Engineer: The target is a bacterial toxin: MPAKGGGVRLTPRAEADLEEIWLYSFKTWSLEQADRYHTALVEAFRDLASGRKSGRAAEVRAGMFKYPVGSHMLYYRIAETGLIVIRILHRRMDVGLHL

The starting nanobody, numbered sequentially along its chain, is: EVQLVESGGGVVQPGRSLRLSCAASGFLLHLFDMHWVRQAPGKGLEWIGNIYYNGGTNYNPSLKSLVTISRDDSTNTLYLQMNSLRAEDTAIYYCARSILGVPPTDYGYFDYWGKGTLVTVSS

Folding the sequences together gives this model.
């Protein structure tokens, strides 16, 4: 049973990030790897929304948290309605340039 | 722009089968959970079933033996196969997308809907 307010929503930019990650993974490696990586991201969304996992405060913005998955960092906020995924950025990216 | 467009509805005789299609554009449908929902004349919404991003399916227990949901990722198209149609299956059939990571039974979590396709089962 999900926690109250346990939904996961993505901003339009985060949805684009998710799609770009899948397409890159598919082109670079394989369908199977792209699907596994997508699953890892979705499971992280669920874990963060439920409170089974917690990220750390992101320096670049008050109220924003970050959590690593593979080669990417999830940037998110917690709202009464659940988790809001703001961006999914490659871990080597300069956060200030992309947020 | 995200769009969902249903097709394949029409008039069909009782006992027959019908396959509905839902063409998705503006997103890769296999990255999200997709649903079929219907509304009979003068009635509320009835959830038919879903297909999860990973390919698993779940069905309304009252309809489970009569329906199959599938998708074709190469054409970005969702399908609903309905068998042994009855007059009570007359309805507008919608495809819809839910947000990720929640159970799919709360329509408030469906962020995009098609405009529906009418199926009429009559002799």
């Amino acid at each position: 049973m999900p926690a109250k307010g346990g939904g996961v929503r993505l901003t339009p930019r985060a949805e684009a990030d998710l799609e770009e990650i899948w397409l890159y993974s598919f082109k670079t490696w394989s369908l199977e790897q792209a699907d596994r990586y997508h699953t890892a991201l979705v499971e992280a969304f669920r874990d963060l929304a439920s409170g089974r996992k917690s990220g750390r405060a992101a320096e670049v913005r008050a109220g924003m948290f970050k959590y690593p998955v593979g080669s990417h960092m999830l940037y998110y906020r917690i709202a009464e309605t659940g988790l809001i995924v703001i961006r999914i950025l490659h871990r080597r990216m300069d956060v200030g340039l992309h947020l | 722009e995200v769009q969902l467009v249903e097709s394949g509805g029409g008039v069909v005789q009782p006992g027959r089968s019908l396959r509905l299609s839902c063409a998705a554009s503006g997103f890769l449908l296999h990255l999200f959970d997709m649903h079929w929902v219907r509304q009979a004349p003068g009635k509320g919404l009835e959830w038919i079933g879903n297909i999860y991003y990973n390919g698993g399916t779940n069905y309304n227990p009252s309809l489970k033996s009569l329906v199959t949901i599938s998708r074709d990722d190469s054409t970005n198209t969702l399908y609903l196969q309905m068998n042994s149609l009855r007059a009570e299956d007359t309805a507008i059939y919608y495809c819809a997308r839910s947000i990720l990571g929640v159970p799919p039974t709360d329509y408030g979590y469906f962020d995009y809907w098609g405009k529906g396709t009418l199926v009429t089962v009559s002799s």

Analyst: All structures and outcomes discussed here are computed predictions, with no experimental measurements behind them.

Engineer: What does p.Phe32Ile do? In the binder's CDR1, Phe32 rests against the toxin's Glu15.

Analyst: Predicted affinity is much lower than for the starting design, which remains our template. No reliable binding pose emerges. A branched isoleucine may be unable to replace the broad ring against this helical part of the toxin.

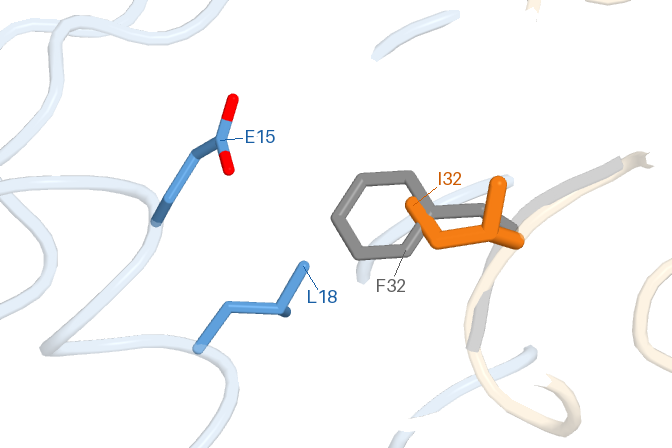
The p.Phe32Ile change is overlaid on the template's pose, with the old side chain gray, the new one orange, and toxin Glu15 and Leu18 blue. Here and below, any dashes link polar atoms that lie close in one sampled model; the discussion ignores those that don't recur across predictions.

Engineer: How about p.His30Phe with p.Gly101Val? Binder His30 in CDR1 contacts toxin Trp22, while Gly101 in CDR3 grazes toxin Gly6 and Arg46.

Analyst: This variant is predicted to bind far more weakly, so neither change is kept. It cannot be placed reliably on the toxin, and the effects of the two changes cannot be separated.

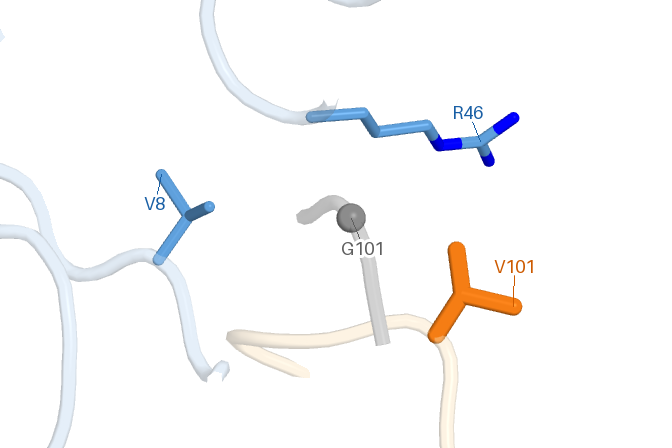
The p.Gly101Val change is overlaid on the template's pose near toxin Val8 and Arg46.

Engineer: Binder Leu31, in CDR1, lies against toxin Trp22 and His38, and its backbone hydrogen-bonds to that histidine. What happens with p.Leu31Met?

Analyst: It brings a large predicted loss, and the template stands. The new contacts are uncertain. Since methionine is also hydrophobic, the site probably depends on leucine's compact, branched shape as well.

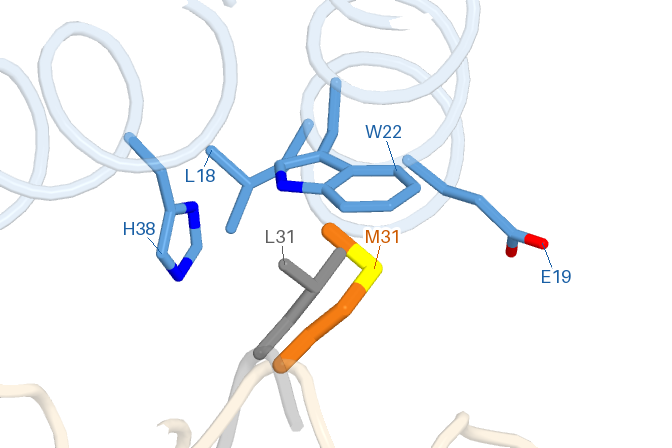
The p.Leu31Met change is shown with toxin Leu18, Glu19, Trp22 and His38.

Engineer: And p.Leu100Phe in CDR3, where the leucine touches toxin Val42?

Analyst: Predicted affinity is higher, and this variant becomes the template. Phe100 contacts toxin Val8 and Leu10 on a strand and Val42 and Phe45 on a helix, and forms a backbone-to-backbone hydrogen bond with Val8. The ring likely fills the hydrophobic space between strand and helix more fully. Elsewhere, binder Leu31 now touches toxin Glu19, the backbone of binder Leu28 hydrogen-bonds to that glutamate, and binder Tyr53 hydrogen-bonds to toxin Glu43.

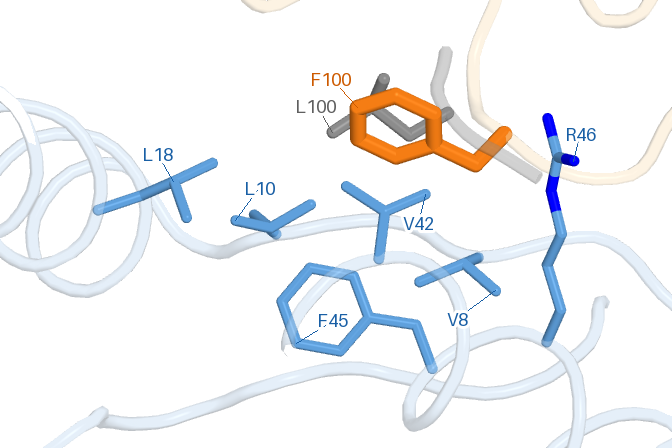
The p.Leu100Phe change is shown among toxin Val8, Leu10, Val42 and Phe45.

Engineer: What about p.Leu31Gln with p.Phe100Trp? Binder Leu31 now meets toxin Glu19, Trp22 and His38, and Phe100 has the contacts you just described.

Analyst: The pair is predicted to be strongly deleterious and is dropped. There is no dependable pose to inspect. Glutamine may be too polar, or tryptophan too bulky, but this variant cannot distinguish those explanations.

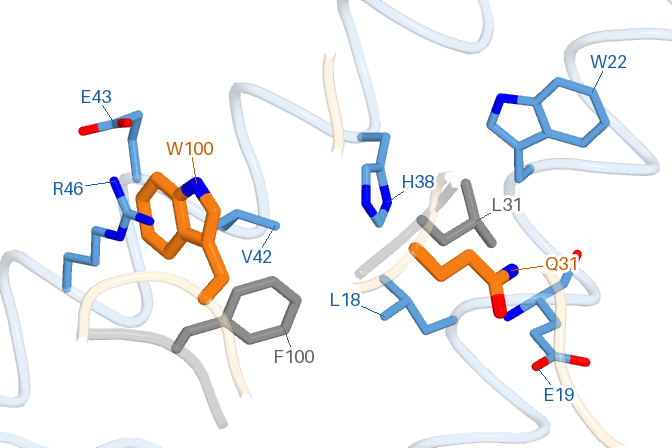
Both p.Leu31Gln and p.Phe100Trp are overlaid on the template's pose near toxin Trp22, His38 and Val42.

Engineer: Binder Asp33 in CDR1 forms a salt bridge with toxin Arg46. How does p.Asp33Tyr fare?

Analyst: The variant is expected to be a much weaker binder, so aspartate stays. Tyrosine finds no lasting contact and the pose shifts. Binder Leu28 loses its hydrogen bond to toxin Glu19 and its contact with Leu23, and binder Phe32 leaves toxin Glu15. Binder Tyr53 gains a hydrogen bond to toxin Thr39, and Phe100 reaches toxin Arg46, apparently without compensating. The salt bridge may help orient the nanobody.

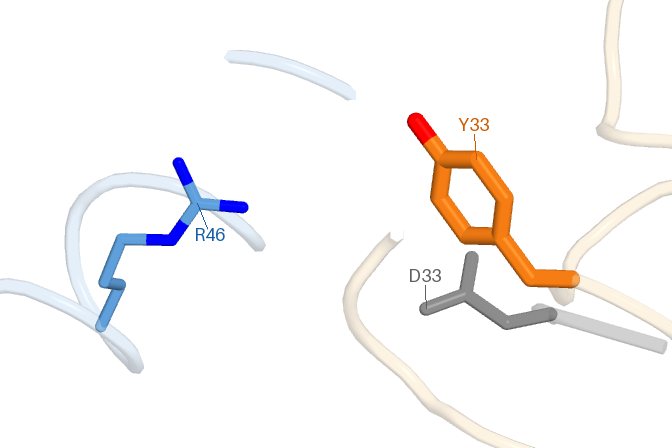
The p.Asp33Tyr change is shown beside toxin Arg46.

Engineer: Suppose p.His30Phe is combined with p.Phe32Tyr. The original binder residues touch toxin Trp22 and Glu15, respectively.

Analyst: Predicted affinity is far lower, leaving the template unchanged. No clear binding arrangement emerges. Both variants containing p.His30Phe fare poorly, which casts suspicion on it, although neither isolates it.

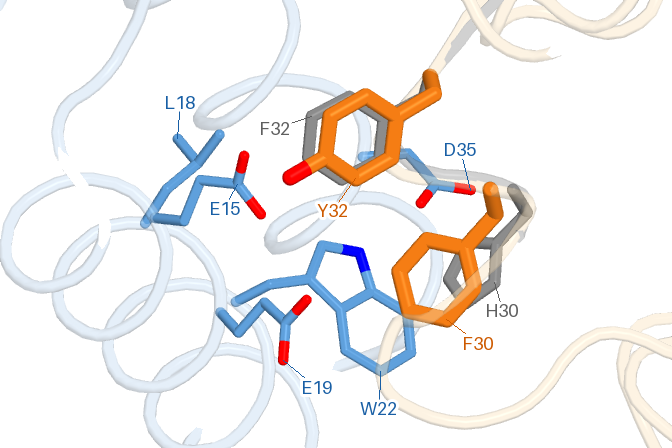
Both p.His30Phe and p.Phe32Tyr are overlaid on the template's pose near toxin Glu15, Glu19 and Trp22.

Engineer: What does p.Leu31Asn do alone, replacing the leucine that sits against toxin Glu19, Trp22 and His38?

Analyst: That is a large predicted loss, and leucine is retained. The pose is unresolved, but a short polar amide plausibly covers the toxin's rings poorly. Together with the methionine result, this suggests that both shape and hydrophobicity matter.

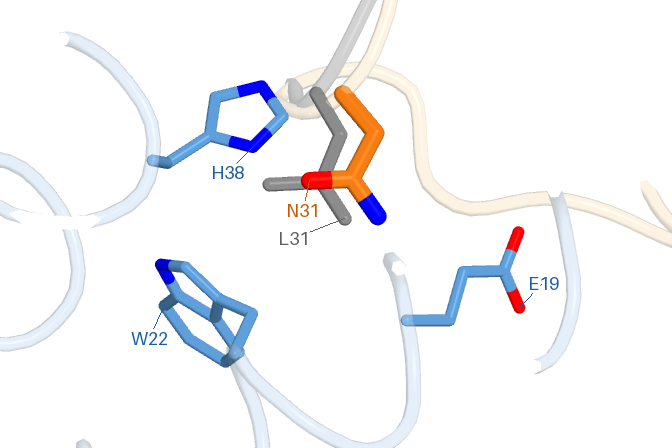
The p.Leu31Asn change is overlaid on the template's pose with toxin Glu19, Trp22 and His38.

Engineer: In CDR3, binder Ile99 lies along toxin Gly7, Val8 and Arg9. What comes of p.Ile99Leu?

Analyst: This variant is predicted to bind more tightly and becomes the template, carrying Leu99 and Phe100. Leucine keeps the contacts with toxin Val8 and Arg9 but not Gly7, and binder Tyr109 loses contact with toxin Arg9. These contacts do not explain the gain, though moving the side-chain branch away from the backbone might ease the loop's fit.

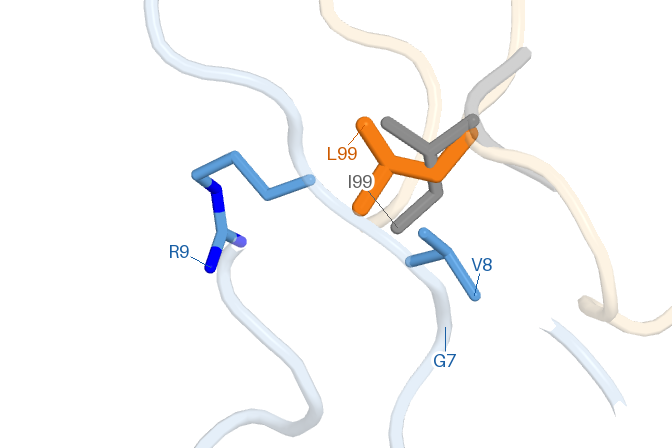
The p.Ile99Leu change is shown alongside toxin Gly7, Val8 and Arg9.

Engineer: And p.Tyr109Asp? That CDR3 tyrosine lightly brushes toxin Gly5, Gly6, Gly7 and Thr81.

Analyst: The variant is predicted to bind more weakly, so tyrosine stays. Aspartate makes no persistent contact with the toxin. Even loose aromatic coverage of this glycine-rich loop may contribute something that a short, charged side chain cannot.

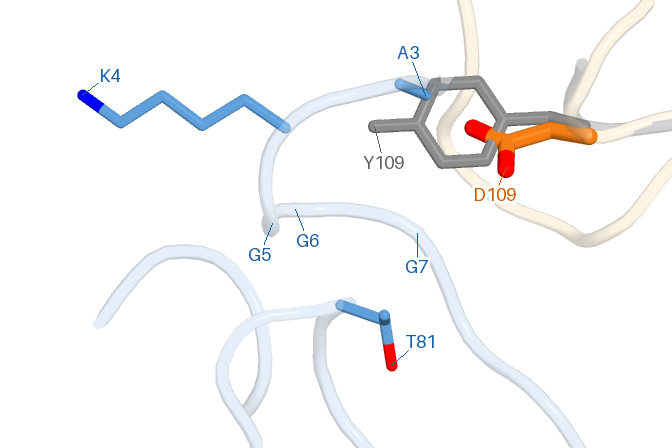
The p.Tyr109Asp change is shown with toxin Gly5, Gly6, Gly7 and Thr81.

Engineer: How does p.Gly101Ser compare, given that the binder's glycine skims toxin Gly6 and Arg46?

Analyst: It is predicted to be strongly deleterious and is not carried forward. Without a trustworthy pose, contacts offer no explanation. One possibility is that the hydroxyl gives up water without finding a partner.

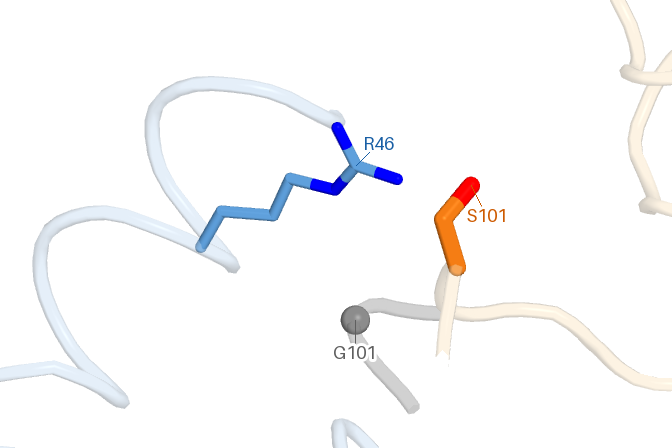
The p.Gly101Ser change is overlaid on the template's pose beside toxin Arg46.

Engineer: Consider p.Leu31Met with p.Leu99Tyr. Binder Leu31 contacts toxin Glu19, Trp22 and His38, while binder Leu99 contacts toxin Val8 and Arg9.

Analyst: This is expected to be a far weaker binder, and both leucines remain. Its placement is uncertain. Methionine alone gives a large predicted loss in the starting design and could account for this one, so we learn little about Tyr99.

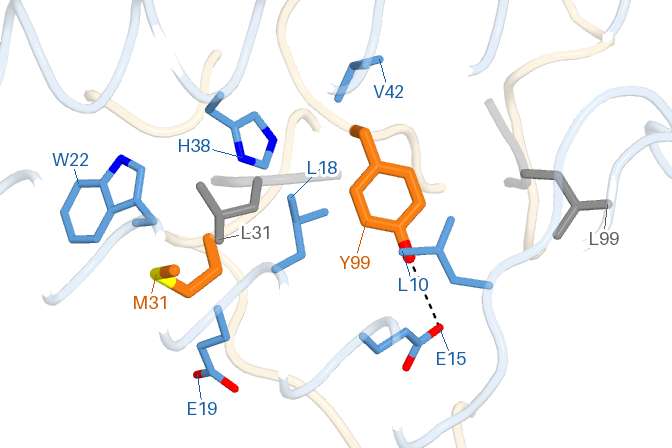
Both p.Leu31Met and p.Leu99Tyr are shown with toxin Leu10, Glu15, Trp22 and His38.

Engineer: Binder Leu28, in CDR1, leans on toxin Glu19 and Leu23. What is the effect of p.Leu28Lys?

Analyst: Predicted affinity is much lower, so the template holds. Lysine still touches toxin Glu19, without forming a salt bridge, but no longer meets Leu23. Binder Phe32 also loses contact with toxin Leu18. Hydrophobic coverage of this helix seems more useful here than a positive charge near the glutamate.

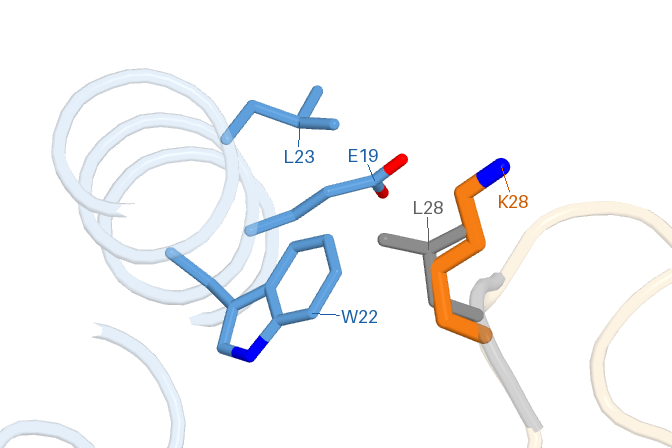
The p.Leu28Lys change is shown with toxin Glu19, Trp22 and Leu23.

Engineer: What about p.Gly26Phe, at a CDR1 position with no consistent toxin contact?

Analyst: The predicted loss is large, and glycine is kept. No convincing pose is available to explain it. Glycine may allow a backbone shape that positions the rest of CDR1.

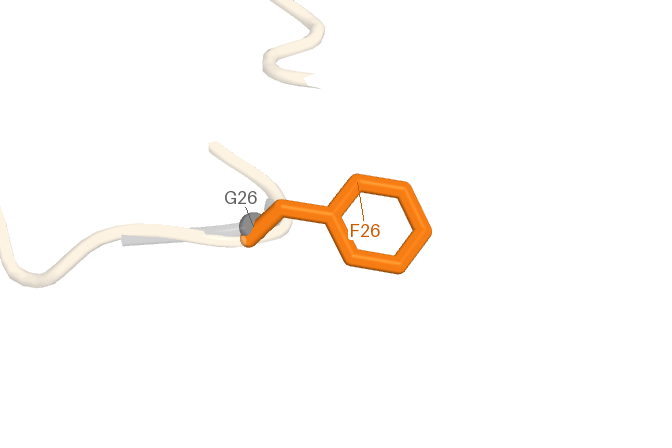
The p.Gly26Phe change is overlaid on the template's pose, with no toxin residue close enough to draw.

Engineer: Binder Arg97 in CDR3 makes a salt bridge with toxin Glu15. How does p.Arg97His turn out?

Analyst: The variant is predicted to bind much more weakly and is set aside. Its contacts cannot be assigned. Histidine is shorter and mostly uncharged at neutral pH, so it probably cannot sustain the salt bridge.

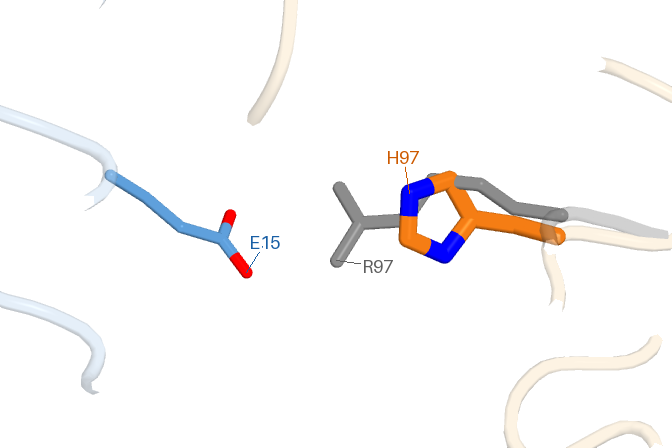
The p.Arg97His change is overlaid on the template's pose beside toxin Glu15.

Engineer: What follows from p.Phe100Tyr with p.Tyr109His? Binder Phe100 nestles among toxin Val8, Leu10, Val42 and Phe45, while Tyr109 grazes the toxin's glycine-rich loop and Thr81.

Analyst: Together they give far lower predicted affinity, and neither is adopted. The complex has no well-defined pose. A hydroxyl could be costly in the hydrophobic site around binder position 100, but the histidine may also contribute.

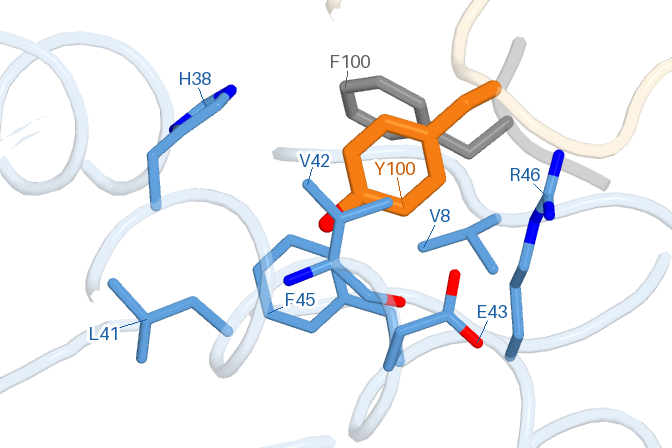
The p.Phe100Tyr change is overlaid on the template's pose among toxin Val8, Val42 and Phe45.

Engineer: And p.Gly101Phe with p.Tyr107Ile, both in CDR3? The glycine has glancing contact with toxin Gly6 and Arg46, and the tyrosine has no stable partner on the toxin.

Analyst: The pair is predicted to be beneficial, and both changes enter the template. Phe101 lies against toxin Val42 and Arg46, while Ile107 makes no sustained contact. Binder Tyr53 loses contact with toxin His38, and Leu99 and Phe100 no longer press against toxin Val8, although the backbone hydrogen bond survives. The new ring's coverage of the helix is a plausible cause, but neither change is assessed alone.

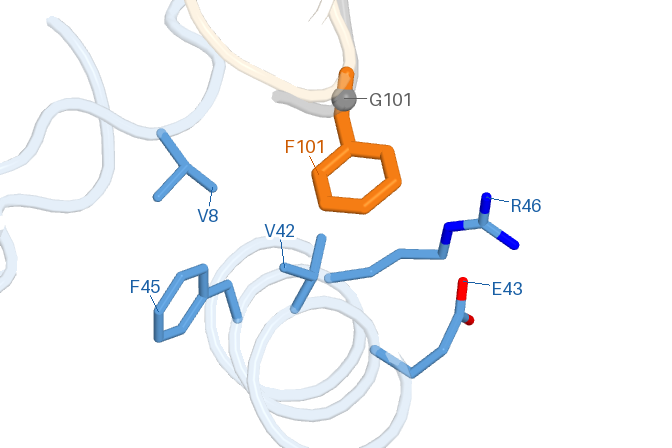
The p.Gly101Phe change is shown with toxin Val8, Val42, Glu43, Phe45 and Arg46.

Engineer: Which design comes out best overall?

Analyst: The one combining p.Ile99Leu, p.Leu100Phe, p.Gly101Phe and p.Tyr107Ile, whose predicted affinity is much higher than the starting design's and whose interface is modelled with confidence: EVQLVESGGGVVQPGRSLRLSCAASGFLLHLFDMHWVRQAPGKGLEWIGNIYYNGGTNYNPSLKSLVTISRDDSTNTLYLQMNSLRAEDTAIYYCARSLFFVPPTDIGYFDYWGKGTLVTVSS

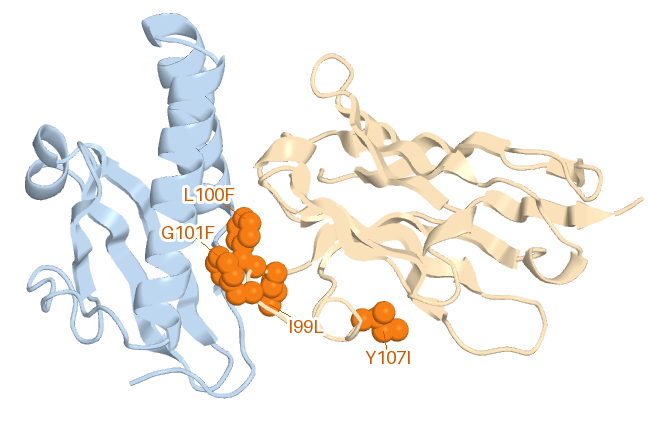
The final complex shows the toxin in pale blue and the binder in pale orange, with orange spheres marking side chains that differ from the start.

Engineer: So what does this toxin want from a binder?

Analyst: The predictions favor a hydrophobic CDR3 spanning the toxin's strand and adjacent helix. That means binder Leu99 against toxin Arg9, and binder Phe100 among toxin Leu10, Val42 and Phe45, with its backbone bonded to Val8. Binder Phe101, favored in combination with Ile107, extends the coverage to toxin Arg46.

In CDR1, they favor keeping Leu28 and Leu31 against the toxin helix bearing Glu19 and Trp22, with binder His30 alongside and Phe32 on toxin Glu15. Charge pairing also appears important, from binder Arg97 to toxin Glu15 and, in an earlier template, from binder Asp33 to toxin Arg46. In the final model, binder Tyr53 hydrogen-bonds to toxin Glu43, and binder Tyr109 to the backbone of toxin Gly5.

The predictions argue against breaking those charge pairs, making the CDR1 leucines polar, or giving the binder Phe26, Ser101 or Asp109. Tryptophan and tyrosine at position 100 are doubtful, though seen only in paired changes. Even the hydrophobic Met31 and Ile32 bring large predicted losses, so a side chain's shape appears to matter along with its chemistry.